# Reading an interface through its mutations: a minibinder for Sm protein F

The target is Sm protein F from Saccharomycetales.

Target sequence: MSSFQPVNPKPFLKTLINKTVIVRLKWNKTEYKGTLLSIDNYMNLQLDNTYEIVVENNERKEELIGEIFIRCNNVLFIREDTTKMEVTEN

Starting minibinder sequence: PEPGGEVPAELSSPEEARAFYRSLPRRAKSKRVARRIRREGREVVAELRRTGKPFVAFFFPNQ

Computed backbone of the complex, before any changes:
């Protein structure tokens, strides 16, 4: 009987370097959208050209905040931002 | 081994995320951490359902 097993994420994380990513924090619904510059040995994340995305009263606000460092223990998830490529219509 | 923190996990479907996060709160060292893990799991499942693509989630069962 099989059960789920997490896949080692290091290869996937390395593919995200130099790509635009979305990082969601554990503390609130804040997201950061920016270019992933590096991942250190502790899986802490360094982003550049980063927008802070906050939803207040069903209003989405994006503010450019520049380069940031995100400690891994604050991160809920990181994903590649490819939605702009999927939005294009014929 | 990963220094300083928990191993991130690549999750591919809402069902995987739900199963993964279902067991974590019972191993938490405090009620605050257990509550946080439940909220985090719901958010991760919702995001997987919304995007339909795998991503990496982070968890720290001993914080």

All the structures and binding outcomes below come from computation, and none has been measured.

## 1. What does G4S do in the binder's opening loop?

Result: The predicted effect is neutral, so the starting design remains the current lead.

Serine adds a small polar side chain and restricts the backbone more than glycine does. Neither residue makes a lasting contact with the target, which may explain the indifference. Elsewhere, binder Arg50 no longer sits close to the similarly charged target Arg79, with no evident benefit.

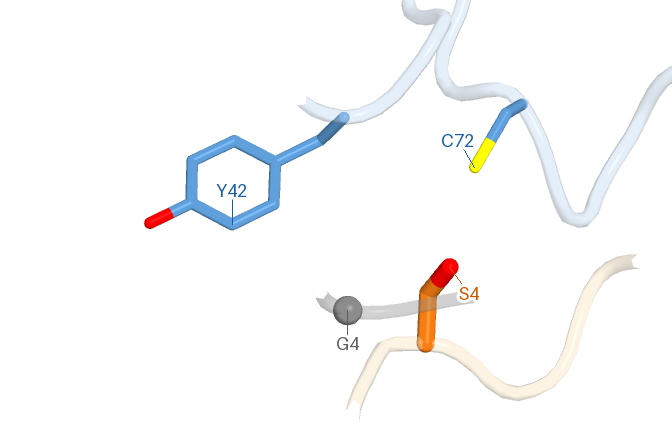
G4S, with the old residue in gray, the new one in orange, and target Tyr42 and Cys72 in blue. Dashes in these pictures mark polar contacts in a single prediction; only those that persist from model to model count as bonds in the text.

## 2. How does E16D fare in the first helix?

Result: The computed outcome is essentially unchanged, and the mutation is not kept.

Binder Glu16 only grazes target Phe4, and aspartate does the same. The side chain becomes one carbon shorter but keeps its charge, so the target probably sees little difference.

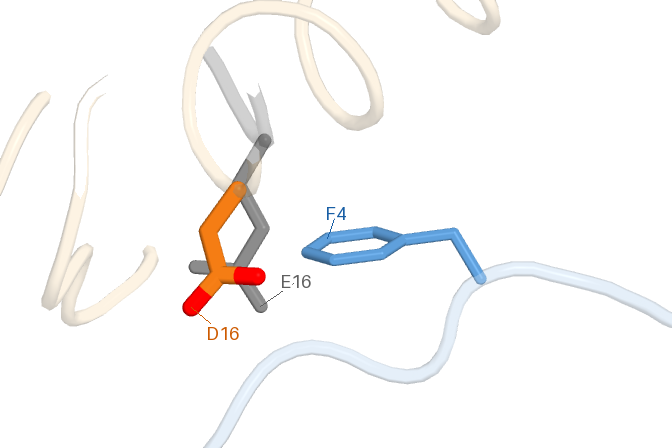
E16D on the binder, shown with target Phe4.

## 3. What happens with E6T in the opening loop?

Result: E6T is computed to be strongly favorable, and this variant becomes the current lead.

Binder Glu6 has no stable partner on the target, while Thr6 lightly brushes target Tyr42 and Cys72. Meanwhile, binder Ala9 loses contact with target Pro6, and binder Phe60 with target Lys26.

A short, neutral side chain may suit this aromatic and sulfur-containing patch better than a carboxylate, which is costly to take out of water. The contacts alone, however, do not explain so large a gain.

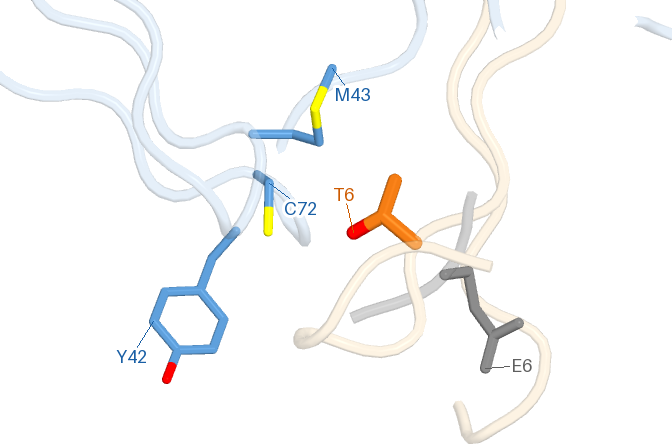
E6T alongside target Tyr42, Met43 and Cys72.

## 4. What comes of P8Y+R39D?

Result: The pair is computed to be about neutral, and the current lead stays.

In the binder's first strand, Pro8 rests against target Pro9 and Met43. Tyrosine keeps both contacts and adds a hydrogen bond to the backbone of target Tyr42, but binder Pro3 loses touch with target Asn41. These changes may offset each other. Position 39, in the binder's second helix, has no persistent target contact with either charge.

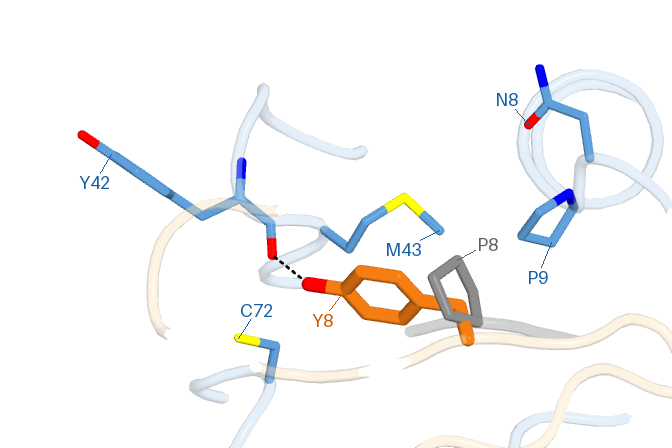
P8Y among target Asn8, Pro9, Tyr42, Met43 and Cys72.

## 5. How does the design respond to R50S+F55T?

Result: The predicted effect is strongly negative, and both mutations are dropped.

In the current lead, Phe55 of the second strand lies against target Phe77 and Arg79, and binder Arg50 places its positive charge near that same arginine. The variant cannot be placed reliably on the target, so there are no new contacts to compare.

Threonine, polar and branched near the backbone, may be a poor neighbor for target Phe77. With both mutations made together, though, the loss cannot be assigned to either.

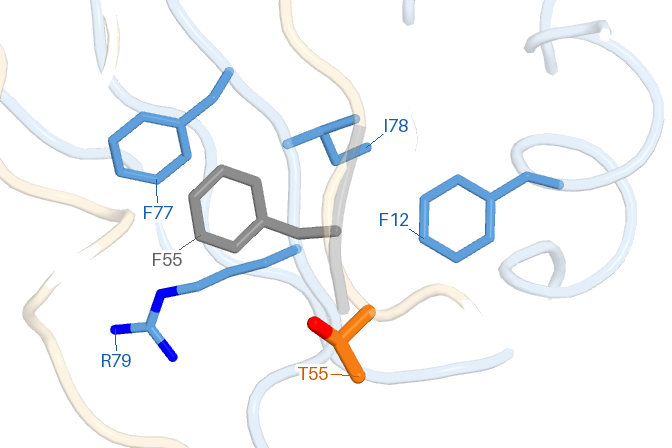
F55T, shown with target Phe12, Phe77, Ile78 and Arg79.

## 6. What does A57V do in the second strand?

Result: A57V is computed to be unfavorable, so alanine stays.

Binder Ala57 makes only glancing contact with target Leu76 and Phe77, and the larger valine engages them no further. Elsewhere, binder Glu43 loses its contact with target Leu76, and binder Pro3 with target Asn41. The extra bulk may nudge neighboring parts of the binder out of position.

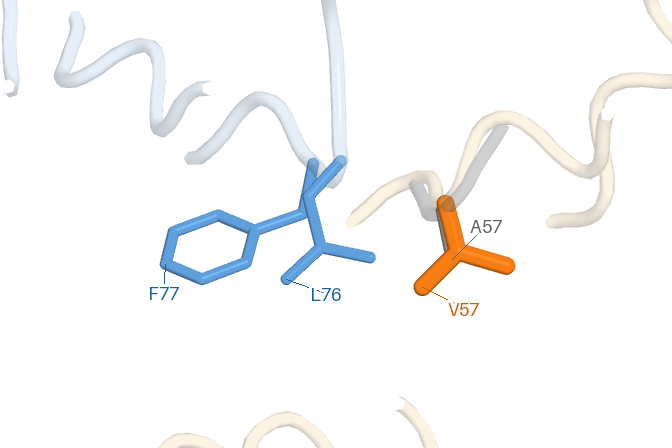
A57V beside target Leu76 and Phe77.

## 7. How does E16I+F20I play out in the first helix?

Result: This pair has a negative predicted effect and is set aside.

Binder Phe20 leans on target Pro6, while Glu16 has no regular partner in the current lead. In the variant, the Pro6 contact is gone and both isoleucines merely skim target Phe4. Binder Pro3 also leaves target Asn41 and Tyr42, and binder Glu47 loses a salt bridge to target Arg24.

Aromatic rings stack well on proline, so losing Phe20 is a plausible cause, although this trial does not isolate it.

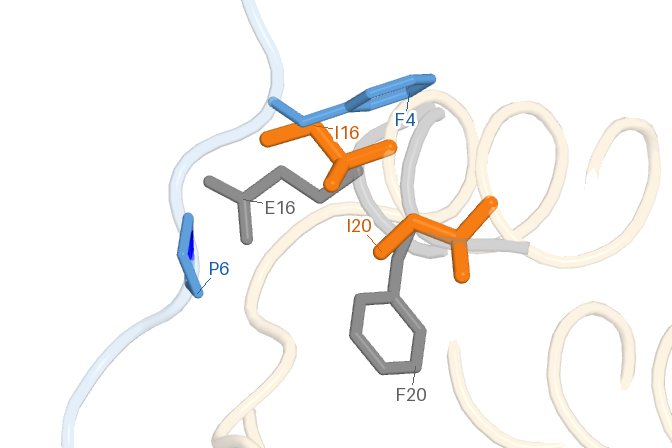
E16I+F20I with target Phe4 and Pro6.

## 8. What follows from E40A in the second helix?

Result: The mutation is computed to be strongly unfavorable, and the current lead keeps its glutamate.

Binder Glu40 lies against target Lys26 and Leu76, whereas alanine hardly reaches the leucine. Binder Phe60 picks up a contact with target Lys26, but binder Glu43 loses target Leu76, and binder Pro3 loses target Asn41 and Tyr42.

Alanine removes both packing surface and a negative charge near a target lysine. Either could matter for seating this helix.

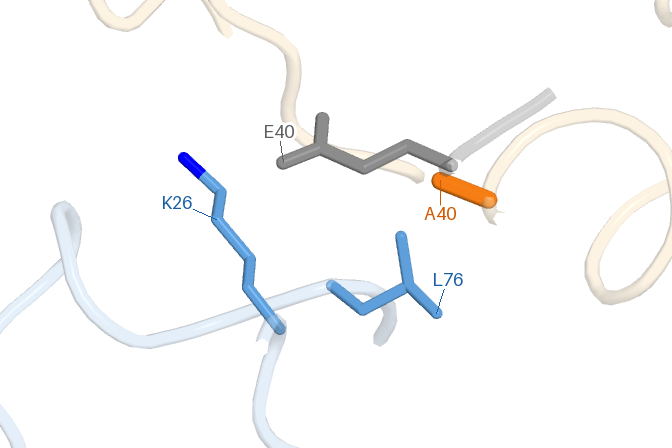
E40A next to target Lys26 and Leu76.

## 9. What does E10F+F55L do across the two strands?

Result: The predicted effect is positive, and both mutations join E6T in the current lead.

Binder Glu10 contacts only target Phe12, while Phe10 spreads across target Val7, Pro9 and Phe12. Binder Leu55 keeps the old ring's contacts with target Phe77 and Arg79. In addition, binder Phe58 gains target Leu45, and binder Pro3 loses target Asn41.

Covering a nonpolar patch with an aromatic ring in place of an acid is an appealing explanation, but the credit belongs to the pair.

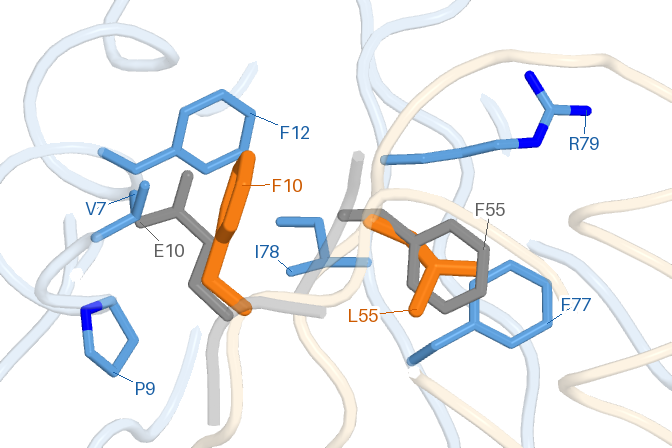
E10F+F55L with target Val7, Pro9, Phe12, Phe77, Ile78 and Arg79.

## 10. How does P25A fare in the first helix?

Result: P25A is computed to be favorable and is carried into the current lead.

Neither proline nor alanine has a sustained target contact here, so the interface does not explain the gain. Proline lacks a backbone amide hydrogen and can distort a helix, whereas alanine fits one readily. The benefit may therefore come through the binder's own fold.

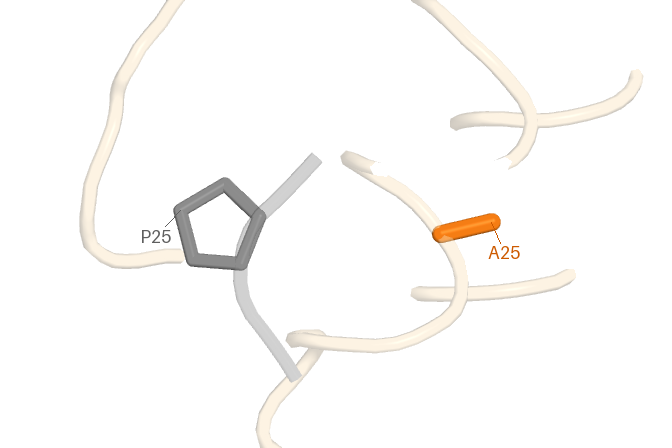
P25A, with the old binder overlaid on the new pose and no target residue near enough to draw.

## 11. What happens with F10D+E47Q?

Result: Together they are computed to be unfavorable, and neither is kept.

Binder Asp10 retains target Phe12 but gives up the Val7 and Pro9 contacts that phenylalanine makes. In the second helix, Gln47 still touches target Phe77 and Arg79. It escapes the like charge of target Glu31 but forfeits the salt bridge to Arg79.

Binder Pro8 also loses target Pro9, while binder Pro54 and Val56 gain packing against target Phe12 and Ile78, respectively. Reduced nonpolar coverage, the missing salt bridge or both could be responsible.

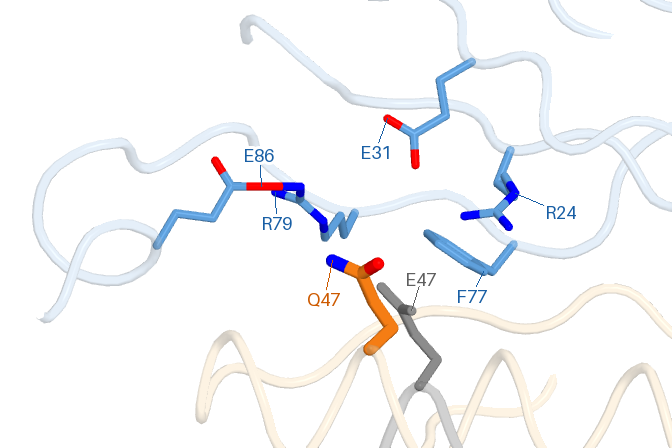
E47Q among target Arg24, Glu31, Phe77 and Arg79.

## 12. What does L55A do in the second strand?

Result: The prediction hardly moves, and the current lead retains leucine.

Binder Leu55 meets target Phe77 and Arg79, while alanine reaches only Phe77. A large side chain thus seems dispensable here. Lost bulk alone is therefore a doubtful explanation for R50S+F55T, although that pair belongs to a different background.

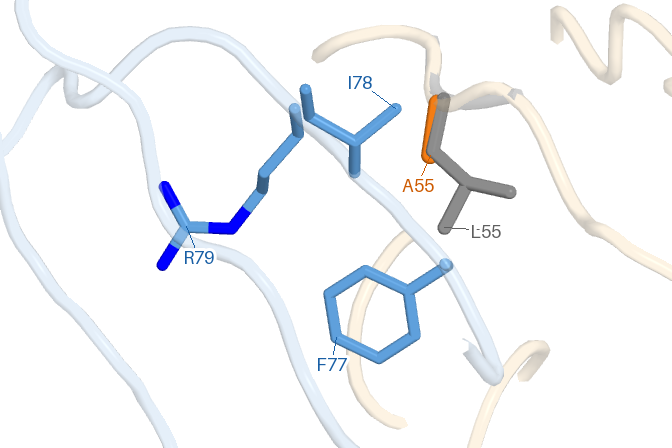
L55A near target Phe77, Ile78 and Arg79.

## 13. How does S13N fare in the loop before the first helix?

Result: S13N is computed to be neutral and is not adopted.

Both side chains are small and polar, and neither holds a contact with the target. The exchange probably leaves the binding surface much as it is.

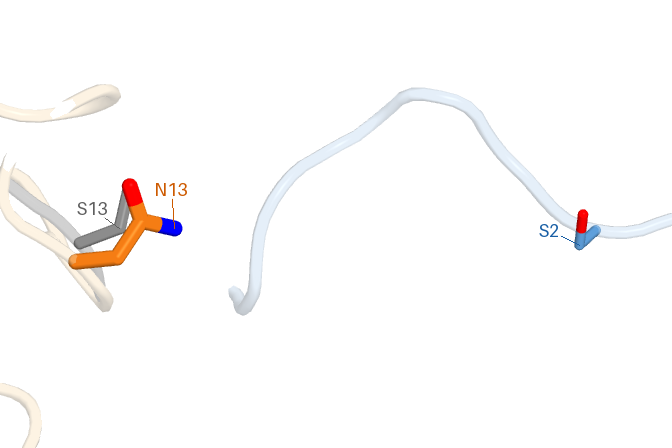
S13N on the binder, shown with target Ser2.

## 14. What comes of E40D in the second helix?

Result: There is no appreciable predicted effect, so Glu40 stays.

Binder Glu40 rests on target Leu76 in the current lead, and the shorter aspartate preserves both that contact and the charge. Set beside E40A, this suggests that exact length matters less than having an acidic side chain that still reaches the leucine.

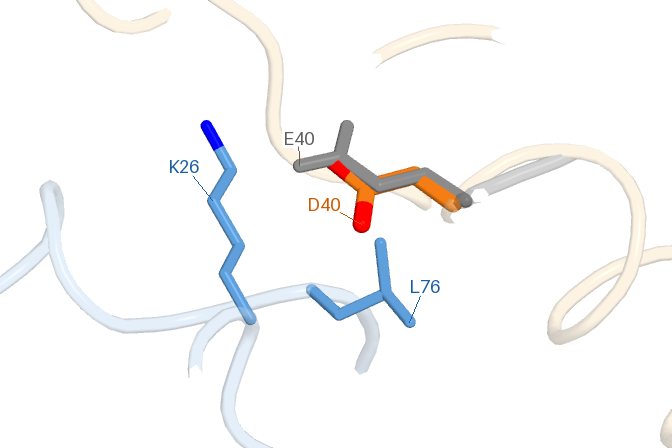
E40D with target Lys26 and Leu76.

## 15. How does the first strand respond to P8A?

Result: The predicted effect is negative, and proline is retained.

Binder Pro8 nestles against target Pro9, Lys10 and Met43, and alanine loses the lysine contact. Proline also stiffens the backbone, but tyrosine is tolerated here in P8Y+R39D, on an earlier lead. Too little contact surface is therefore a more consistent explanation than a strict need for proline.

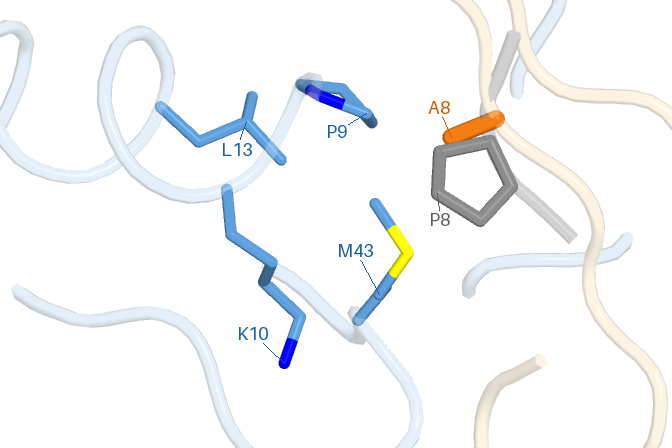
P8A beside target Pro9, Lys10, Leu13 and Met43.

## 16. What does E40W+E47W do along the second helix?

Result: The pair is computed to be strongly unfavorable and is discarded.

Binder Trp40 keeps target Leu76, adds contacts with target Lys26 and Trp27, and hydrogen bonds to the Lys26 backbone. Binder Trp47 stays against target Phe77 and Arg79, but the salt bridge to Arg79 disappears, along with the like-charge pairing with target Glu31.

Added contact is no guarantee of a better prediction. Removing both acids may spoil the match to this lysine- and arginine-bearing surface, or the bulky rings may be hard to accommodate. The trial does not separate the two positions.

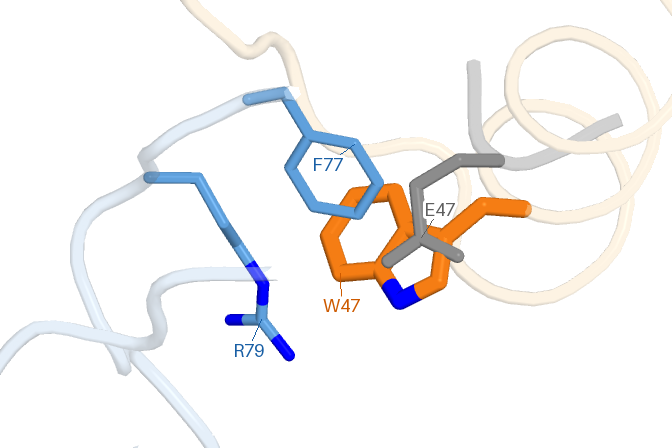
E47W alongside target Phe77 and Arg79.

## 17. How does E47D+T51K play out in the same helix?

Result: The computed outcome is about level with the current lead, which stands.

Binder Asp47 reproduces glutamate's interactions: it touches target Phe77 and Arg79, forms the salt bridge to Arg79 and remains near target Glu31. Binder Lys51 contacts target Arg79 as threonine does, but brings a positive charge close to it. The preserved salt bridge may be why the pair is tolerated, though opposing effects could also cancel.

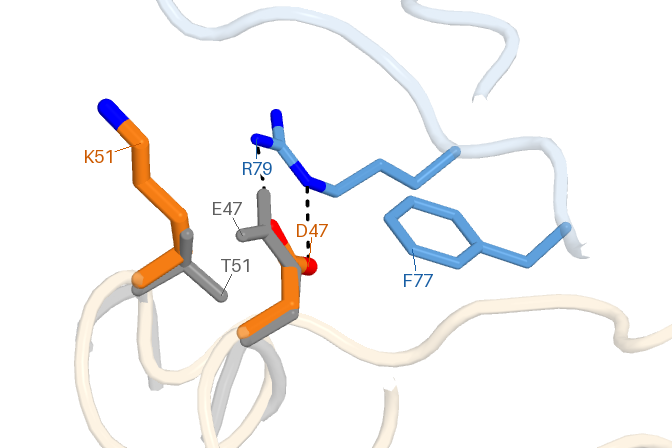
E47D+T51K with target Phe77 and Arg79.

## 18. What happens with R50Y late in the second helix?

Result: The predicted effect is neutral, and the mutation is not carried forward.

Binder Arg50 sits near target Arg79, where their positive charges could repel. Tyrosine removes that pairing but forms no lasting contact of its own. Any repulsion appears to cost little, perhaps because water screens it.

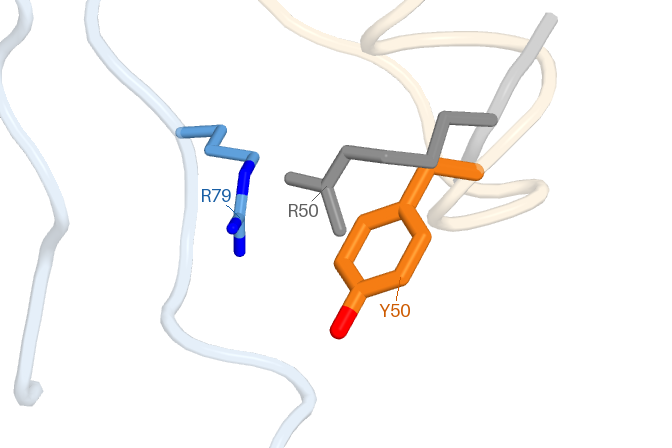
R50Y, shown with target Arg79.

## 19. What does F58V do in the second strand?

Result: F58V is computed to be unfavorable, so phenylalanine stays.

Binder Phe58 fits among target Met43, Leu45, Cys72, Val75 and Ile78, and its backbone hydrogen bonds to target Lys26 and Leu76. Valine keeps only the Val75 contact and the backbone pairing with Leu76. Binder Pro8 also loses target Met43.

Valine suits a strand, but it seems too short to fill this hydrophobic pocket.

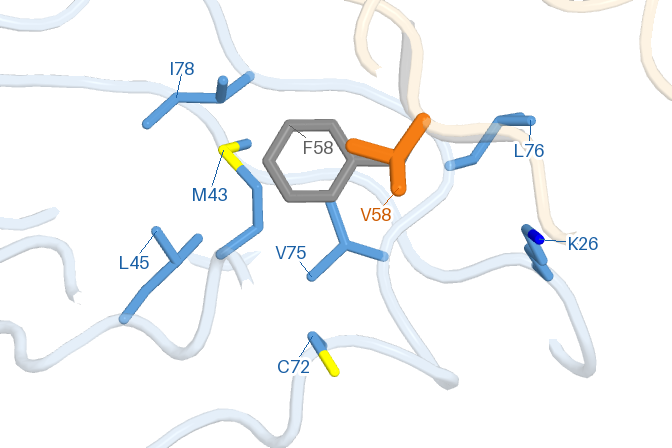
F58V among target Lys26, Met43, Leu45, Cys72, Val75, Leu76 and Ile78.

## The best design of the series

The best design carries E6T+E10F+P25A+F55L. Relative to the start, the combination is computed to be strongly favorable, and its interface is predicted with confidence.

Final sequence: PEPGGTVPAFLSSPEEARAFYRSLARRAKSKRVARRIRREGREVVAELRRTGKPLVAFFFPNQ

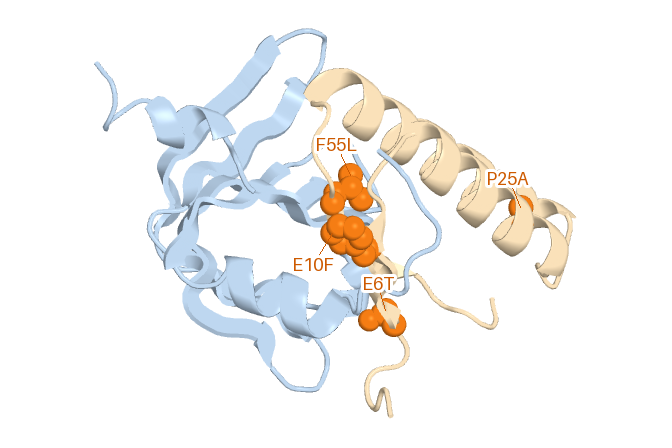
The whole final complex, with the target in pale blue, the binder in pale orange and the side chains that differ from the start as orange spheres.

## What this target wants from a binder

The predictions favor a binder strand that pairs with the target's own strand, through backbone hydrogen bonds from binder Val56 to target Ile78 and from binder Phe58 to target Leu76. Position 58 does best with a large hydrophobic side chain that reaches target Met43 and Leu45, while position 57 prefers alanine to valine. Position 55 accepts nonpolar residues of several sizes.

Along the binder's opening stretch, the favored pattern is a small neutral residue at 6, more surface than alanine offers at 8, and probably an aromatic ring at 10 over target Val7, Pro9 and Phe12. The evidence for position 10 comes only from paired mutations.

On the second helix, the predictions favor acids. Glutamate or aspartate serves at binder position 40, against target Leu76, and apparently also at 47, where either forms a salt bridge with target Arg79. Position 47, too, is varied only in pairs. Binder Glu43 and Val44 meet target Arg24 and Leu76, respectively, but are untested. Away from the interface, alanine is favored over proline at binder position 25.

The predictions argue against alanine at binder position 8 or 40, valine at 57 or 58, and glutamate at 6. They also disfavor R50S+F55T, E16I+F20I and F10D+E47Q, as well as trading the acids at 40 and 47 for tryptophans, even though that trade adds contacts.